# Interface mutations in a minibinder against an unannotated Lentimonas protein

The starting design was a 73-residue minibinder with the sequence: SEELREFLQEAAEEVWEENMDLDEAAEFVLEGLKENFPEVKNMSFSFIPPNFGDPDPTDIIVRIDGEIFLLPR

Its target was an unannotated protein, possibly a single domain, from an unclassified Lentimonas: MSPLNDLRKNMKKIITLITLFSIGLTCLASDEMEAEFEARFRTFIESGNVSMDALKEVWVYEDTPTKQFIGTQGNLEATISRGLDSLAIVEIYPMMAERIKKPMTIEGTEYVINLEPYKMLEIKYKNKIEGGSAGWSYVLGKSEDKLYMVGLKKQIKAE

Modelled complex:
Amino acid sequence: MSPLNDLRKNMKKIITLITLFSIGLTCLASDEMEAEFEARFRTFIESGNVSMDALKEVWVYEDTPTKQFIGTQGNLEATISRGLDSLAIVEIYPMMAERIKKPMTIEGTEYVINLEPYKMLEIKYKNKIEGGSAGWSYVLGKSEDKLYMVGLKKQIKAE
Amino acid sequence: SEELREFLQEAAEEVWEENMDLDEAAEFVLEGLKENFPEVKNMSFSFIPPNFGDPDPTDIIVRIDGEIFLLPR
């Protein structure tokens, strides 16, 4: 075996290792943001508290209309009382990607989501059916370098 | 499978027609899956809630052994 062939094999190994390391660093940055939200959401669930102050830790609800606010608050309270079974952050479902950014009319007022959509949050609790779980899917958005459940804001039309 | 998709579409129509809440809907759909498709091991039912729009749930998500089914209202 010639020394030159040994050098080529070592160089290929080094290049492969550098490539895998770079890919890992990129995935880690994305995974860190998601892991941070998951930890913060579990802390919120463990607090047992759905006050408006507690909700701000996981949800930018701001101008969200009352019915939608109460609905989401109630879902989170039910998750607390029944116990969180699983939490997953998954890609936005294909058929919903178009709908998420569309303005919507609620009691005569137009609203849009208040954060740039990132992914879906699936939160579930166990039910009595063996092998089954049930829950809700929410939209997560990015605010600076943190994830939150999105709320709604009134759409301001330009003149 | 085609039979599974038809079952889920029919079940979702019933959920919407009867205006079932999450517990009723999940029990109805998941029990039906267990009875009609006993080979299914893991299954889950979700509503997509109105935190991005519609005041009531707009879609059903069913996951069956990793496969996802989106069932709009």

All structures and binding outcomes described here were computed predictions, and none was measured experimentally.

Binder strand 1 paired with the backbone of target G131–S137 through M43, F45 and F47. On binder helix 2, L22 rested against target Y125, G135 and W136, L30 met target I129 and G132, and D23 and E27 formed salt bridges with target R82 and K128. Further salt bridges joined binder D56, D59 and R63 to target K67, R99 and E122, while strand 3 lay against target Y93, M95 and M96.

Each step mutated the parent sequence, meaning the best binder at that point, and was compared with it.

## 1. E27→Y/F47→W

The first step, E27→Y/F47→W, tended to leave predicted binding alone. In helix 2, Y27 gave up the salt bridge to target K128 but lay against K128 and I129. In strand 1, W47 kept the backbone pairing and added contact with target W136. The extra packing may have offset the lost charge pair, and the parent sequence was retained.

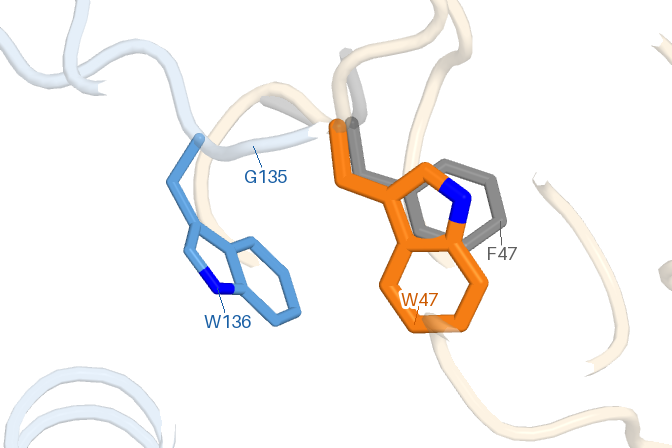
Binder F47→W beside target G135 and W136, with the old side chain gray, the new one orange and target residues blue. The close-ups each come from a single predicted structure, whose polar contacts are dashed; a bond that most other predictions lack is treated as absent in the text.

## 2. D23→T/L30→G/E31→P

Variant D23→T/L30→G/E31→P gave a loss of predicted affinity. T23 reduced the salt bridge with target R82 to a hydrogen bond, G30 and P31 largely withdrew from target I129, and the E27 bridge to target K128 disappeared. Glycine and proline may also have destabilized helix 2.

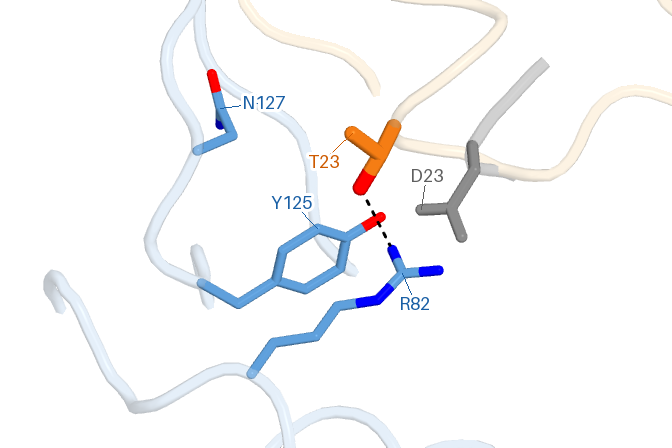
Binder D23→T with target R82, Y125 and N127.

## 3. P49→Y/I68→V

The P49→Y/I68→V variant was expected to bind about as well as the parent sequence. Loop residue Y49 stayed against target W136 and Y138 and gained a backbone hydrogen bond to S137, plausibly through the amide hydrogen that proline lacks. The shorter V68 in strand 3 lost target Y93. Neither mutation was kept.

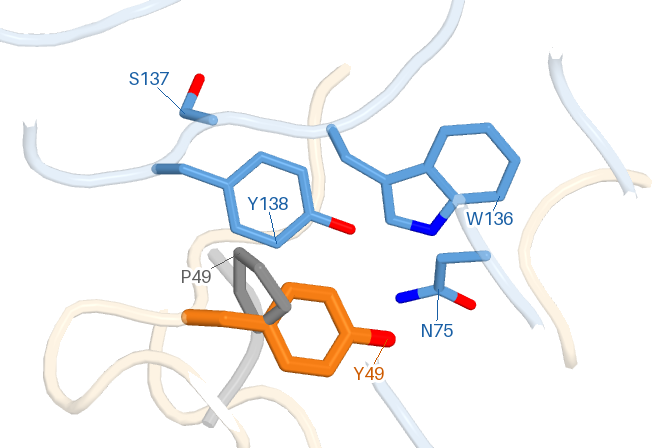
Binder P49→Y with target N75, W136, S137 and Y138.

## 4. P49→I/N51→M

The P49→I/N51→M change was neutral for predicted binding and was not kept. I49 also bonded to the backbone of target S137, and M51 replaced glancing loop contacts with packing on target W59. Binder F52 lost target V139, possibly cancelling those additions.

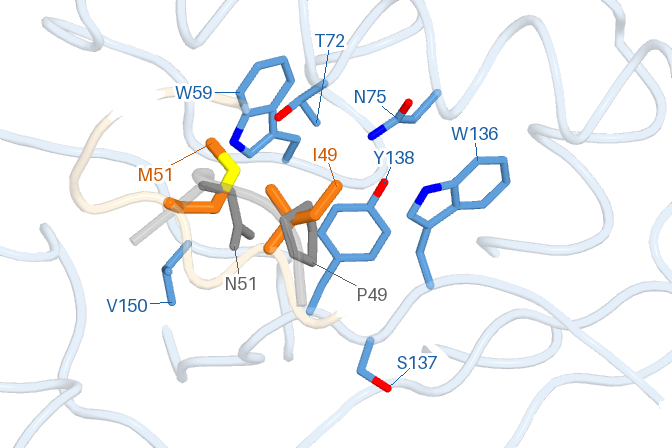
Binder P49→I/N51→M with target W59, T72 and W136–Y138.

## 5. E27→D/L70→Y

With E27→D/L70→Y on the binder, predicted affinity increased greatly, and this became the parent sequence. The shorter D27 kept the salt bridge to target K128 and added a hydrogen bond to N127. In strand 3, Y70 preserved leucine's packing on target M95 and M96 while hydrogen bonding to R99. Adding polar bonds to existing contacts may explain the gain, although neither mutation was tested alone.

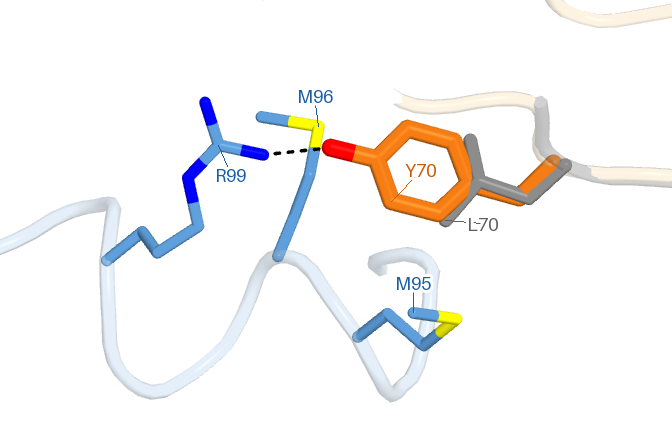
Binder L70→Y with target M95, M96 and R99.

## 6. L22→F/P72→V

Carrying L22→F/P72→V, the binder was impaired in predicted binding. F22 retained leucine's contacts and added target A134, while loop residue V72 lost proline's faint contact with target M95 and R99. These small differences did not readily explain the decline.

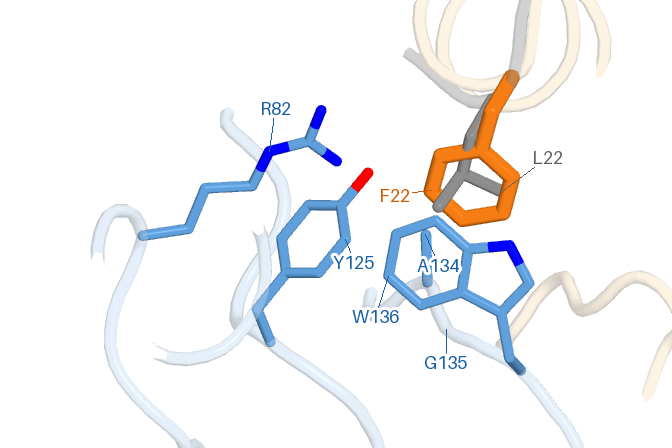
Binder L22→F with target Y125 and A134–W136.

## 7. L22→W/S46→W

The next step, L22→W/S46→W, sharply worsened predicted binding. W22 reached target R82 and A134 and hydrogen bonded to the G135 backbone, while W46 spread from target W136 onto E122 and G135. However, binder F47 lost its backbone bond to target G135, and binder S44 lost target K124. The bulky rings may have crowded the paired strands apart.

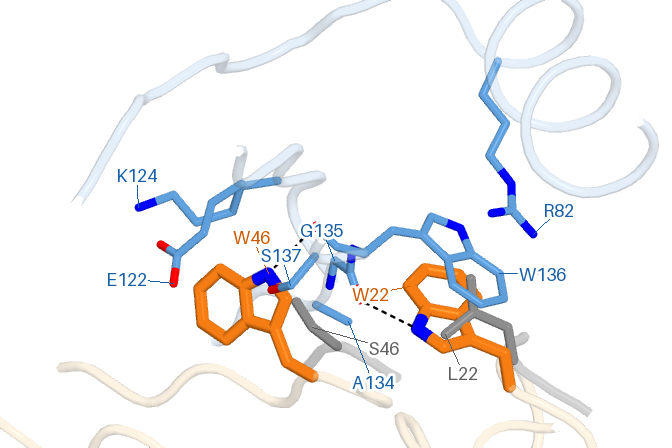
Binder L22→W/S46→W with target R82, E122, K124 and A134–S137.

## 8. I48→L/P49→D/F52→G

Variant I48→L/P49→D/F52→G gave a gain in predicted affinity and became the parent sequence. D49 bonded to the backbone of target S137 and also to T72 and N75. G52 exchanged phenylalanine's packing on target R99 and I100 for a backbone hydrogen bond to T72, and binder position 48 shifted from target Y93 and M96 to S137. Since steps 3 and 4 formed the S137 bond without net benefit, the polar contacts with the target helix were a plausible, though unisolated, cause.

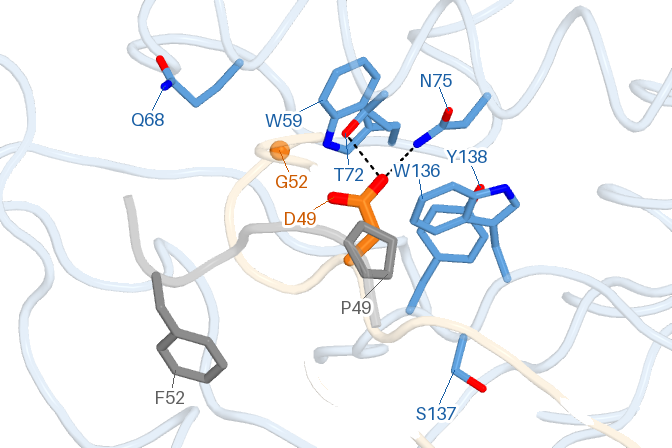
Binder P49→D/F52→G with target T72, N75 and W136–Y138.

## 9. F47→W/P57→I

The F47→W/P57→I variant was expected to match the parent sequence, which was retained. F47 already touched target W136 in this background, so tryptophan offered no new contact. In the loop, I57 lost only a marginal approach to target R99.

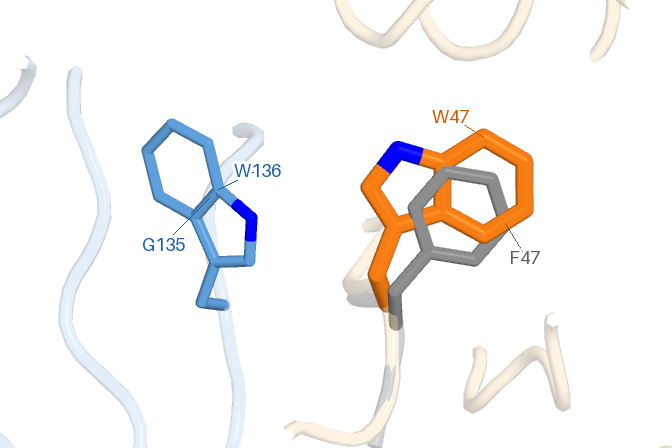
Binder F47→W with target G135 and W136.

## 10. D23→E/G52→A

The D23→E/G52→A change was neutral for modelled binding and was not kept. E23 preserved the salt bridge to target R82 but lost the hydrogen bond to Y125, and A52 lost the bond to target T72. Both hydrogen bonds therefore appeared dispensable here.

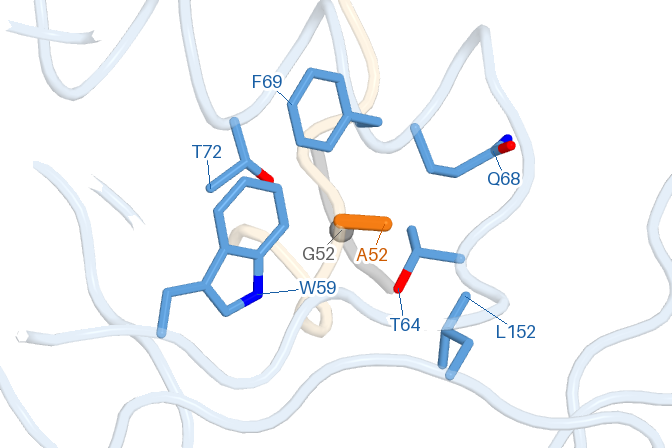
Binder G52→A with target Q68, T72 and L152.

## 11. D59→G/R63→L

With D59→G/R63→L on the binder, computed affinity decreased. Loop residue G59 could not form aspartate's salt bridge to target R99. In strand 2, L63 lost arginine's bridges to target E91 and E122 and its packing on Y93. Charge pairing probably mattered, although the two positions were not separated.

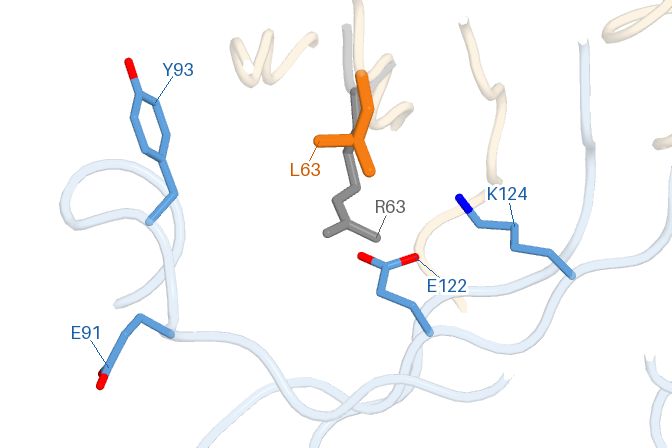
Binder R63→L with target E91, Y93, E122 and K124.

## 12. L30→Q/E31→R

Carrying L30→Q/E31→R, the binder was essentially unchanged in predicted binding, and the parent sequence stood. Q30 still lay against target I129 and hydrogen bonded to N127 and the S133 backbone. This may have compensated for R31 only grazing target I129 and for binder D27 losing its bond to target N127.

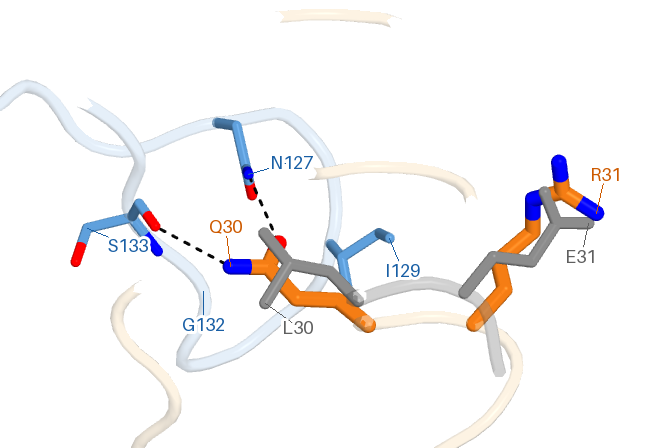
Binder L30→Q/E31→R with target N127, I129, G132 and S133.

## 13. L22→Y/L30→V/F45→Q

The combination L22→Y/L30→V/F45→Q greatly worsened predicted binding. Q45 lost the backbone pairing with target S133 and G135, Y22 touched only target W136, and V30 fell away from target N127 and I129. Binder D27 also lost its partners, suggesting that strand 1 and helix 2 had loosened together.

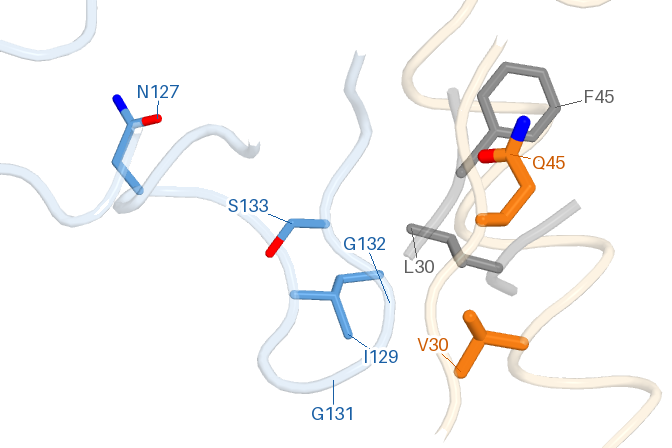
Binder L30→V/F45→Q with target N127, I129 and G131–S133.

## 14. N42→K/F45→I

Variant N42→K/F45→I gave parity in predicted affinity and was not kept. Loop position 42 remained at the fringe, near target G131. I45 maintained the backbone pairing and added contact with target A134, suggesting that a hydrophobic, strand-favoring residue could replace the ring.

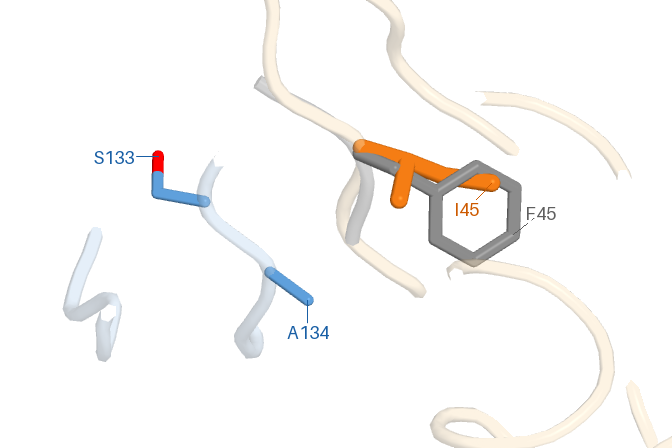
Binder F45→I with target S133 and A134.

## 15. E10→P/P50→L

The E10→P/P50→L variant was expected to bind more tightly than the parent sequence, which it replaced. Whereas P50 had made no lasting contact, L50 reached from the loop onto target I100, M104 and V139. Binder D49 and D54 gained hydrogen bonds to target Y138 and Q68, respectively. Position 10 in helix 1 had no stable target contact before or after, so covering the hydrophobic patch was the likelier explanation, though untested alone.

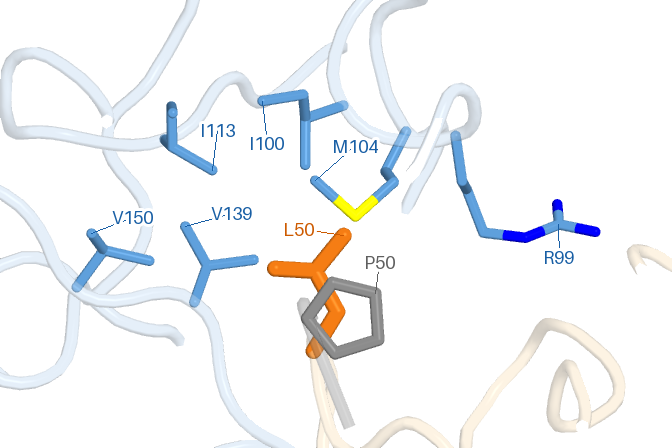
Binder P50→L with target I100, M104, I113 and V139.

## 16. L30→K/Y70→L

The L30→K/Y70→L change hurt predicted binding. K30 kept target I129 but traded N127 and G132 for packing and a hydrogen bond at G131. Binder position 70 moved from target A97 to M96 and R99. A positive charge near target K128, or loss of the tyrosine ring, may have been unfavorable, but the contacts did not settle the cause.

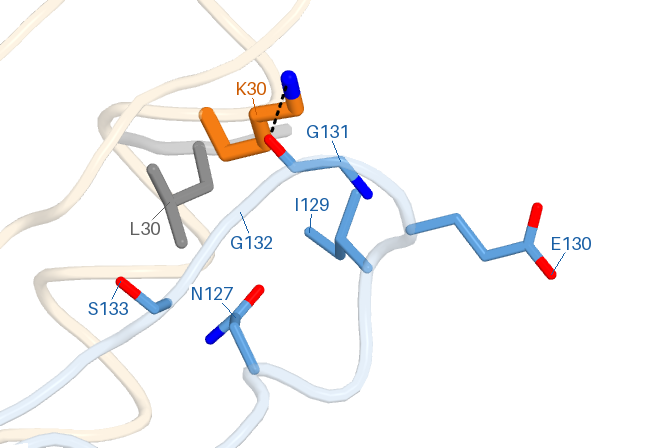
Binder L30→K with target N127 and I129–S133.

## Final design and interface preferences

The best design arose in step 15, carried E10→P/E27→D/I48→L/P49→D/P50→L/F52→G/L70→Y, and was predicted to bind far better than the start, with a confidently modelled interface.

Final sequence: SEELREFLQPAAEEVWEENMDLDEAADFVLEGLKENFPEVKNMSFSFLDLNGGDPDPTDIIVRIDGEIFYLPR

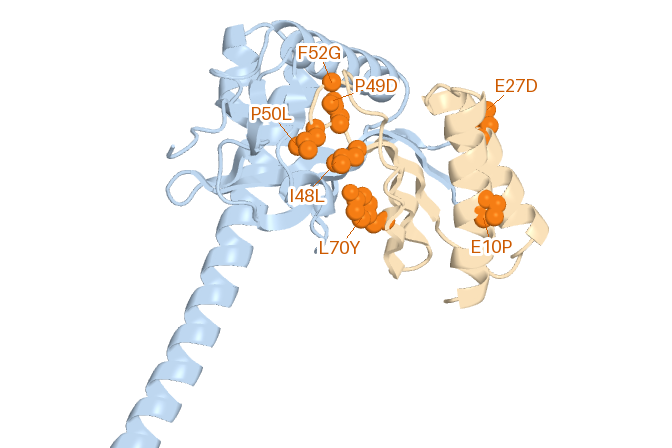
The final complex, with the target pale blue, the binder pale orange and side chains that differ from the start as orange spheres.

The predictions favored a binder strand paired with target G131–S137, with phenylalanine or isoleucine at binder position 45 and an aromatic residue at 47. In the adjoining loop, the improved designs placed aspartate at 49 against target T72 and N75, and leucine at 50 on the target's hydrophobic I100/M104/V139 patch. Complementary charges surrounded the strand: binder acids at 23, 27 and 59 faced target R82, K128 and R99, and binder R63 faced target E91 and E122. Binder D27 and Y70 together gave the largest predicted gain.

On helix 2, the predictions favored leucine at 22 and leucine or glutamine at 30. They disfavored variants with aromatics at binder position 22, glycine, valine or lysine at 30, proline at 31, glutamine at 45, tryptophan at 46, or the charges removed from 59 and 63. Because mutations always came in groups, these preferences at single positions remained inferences.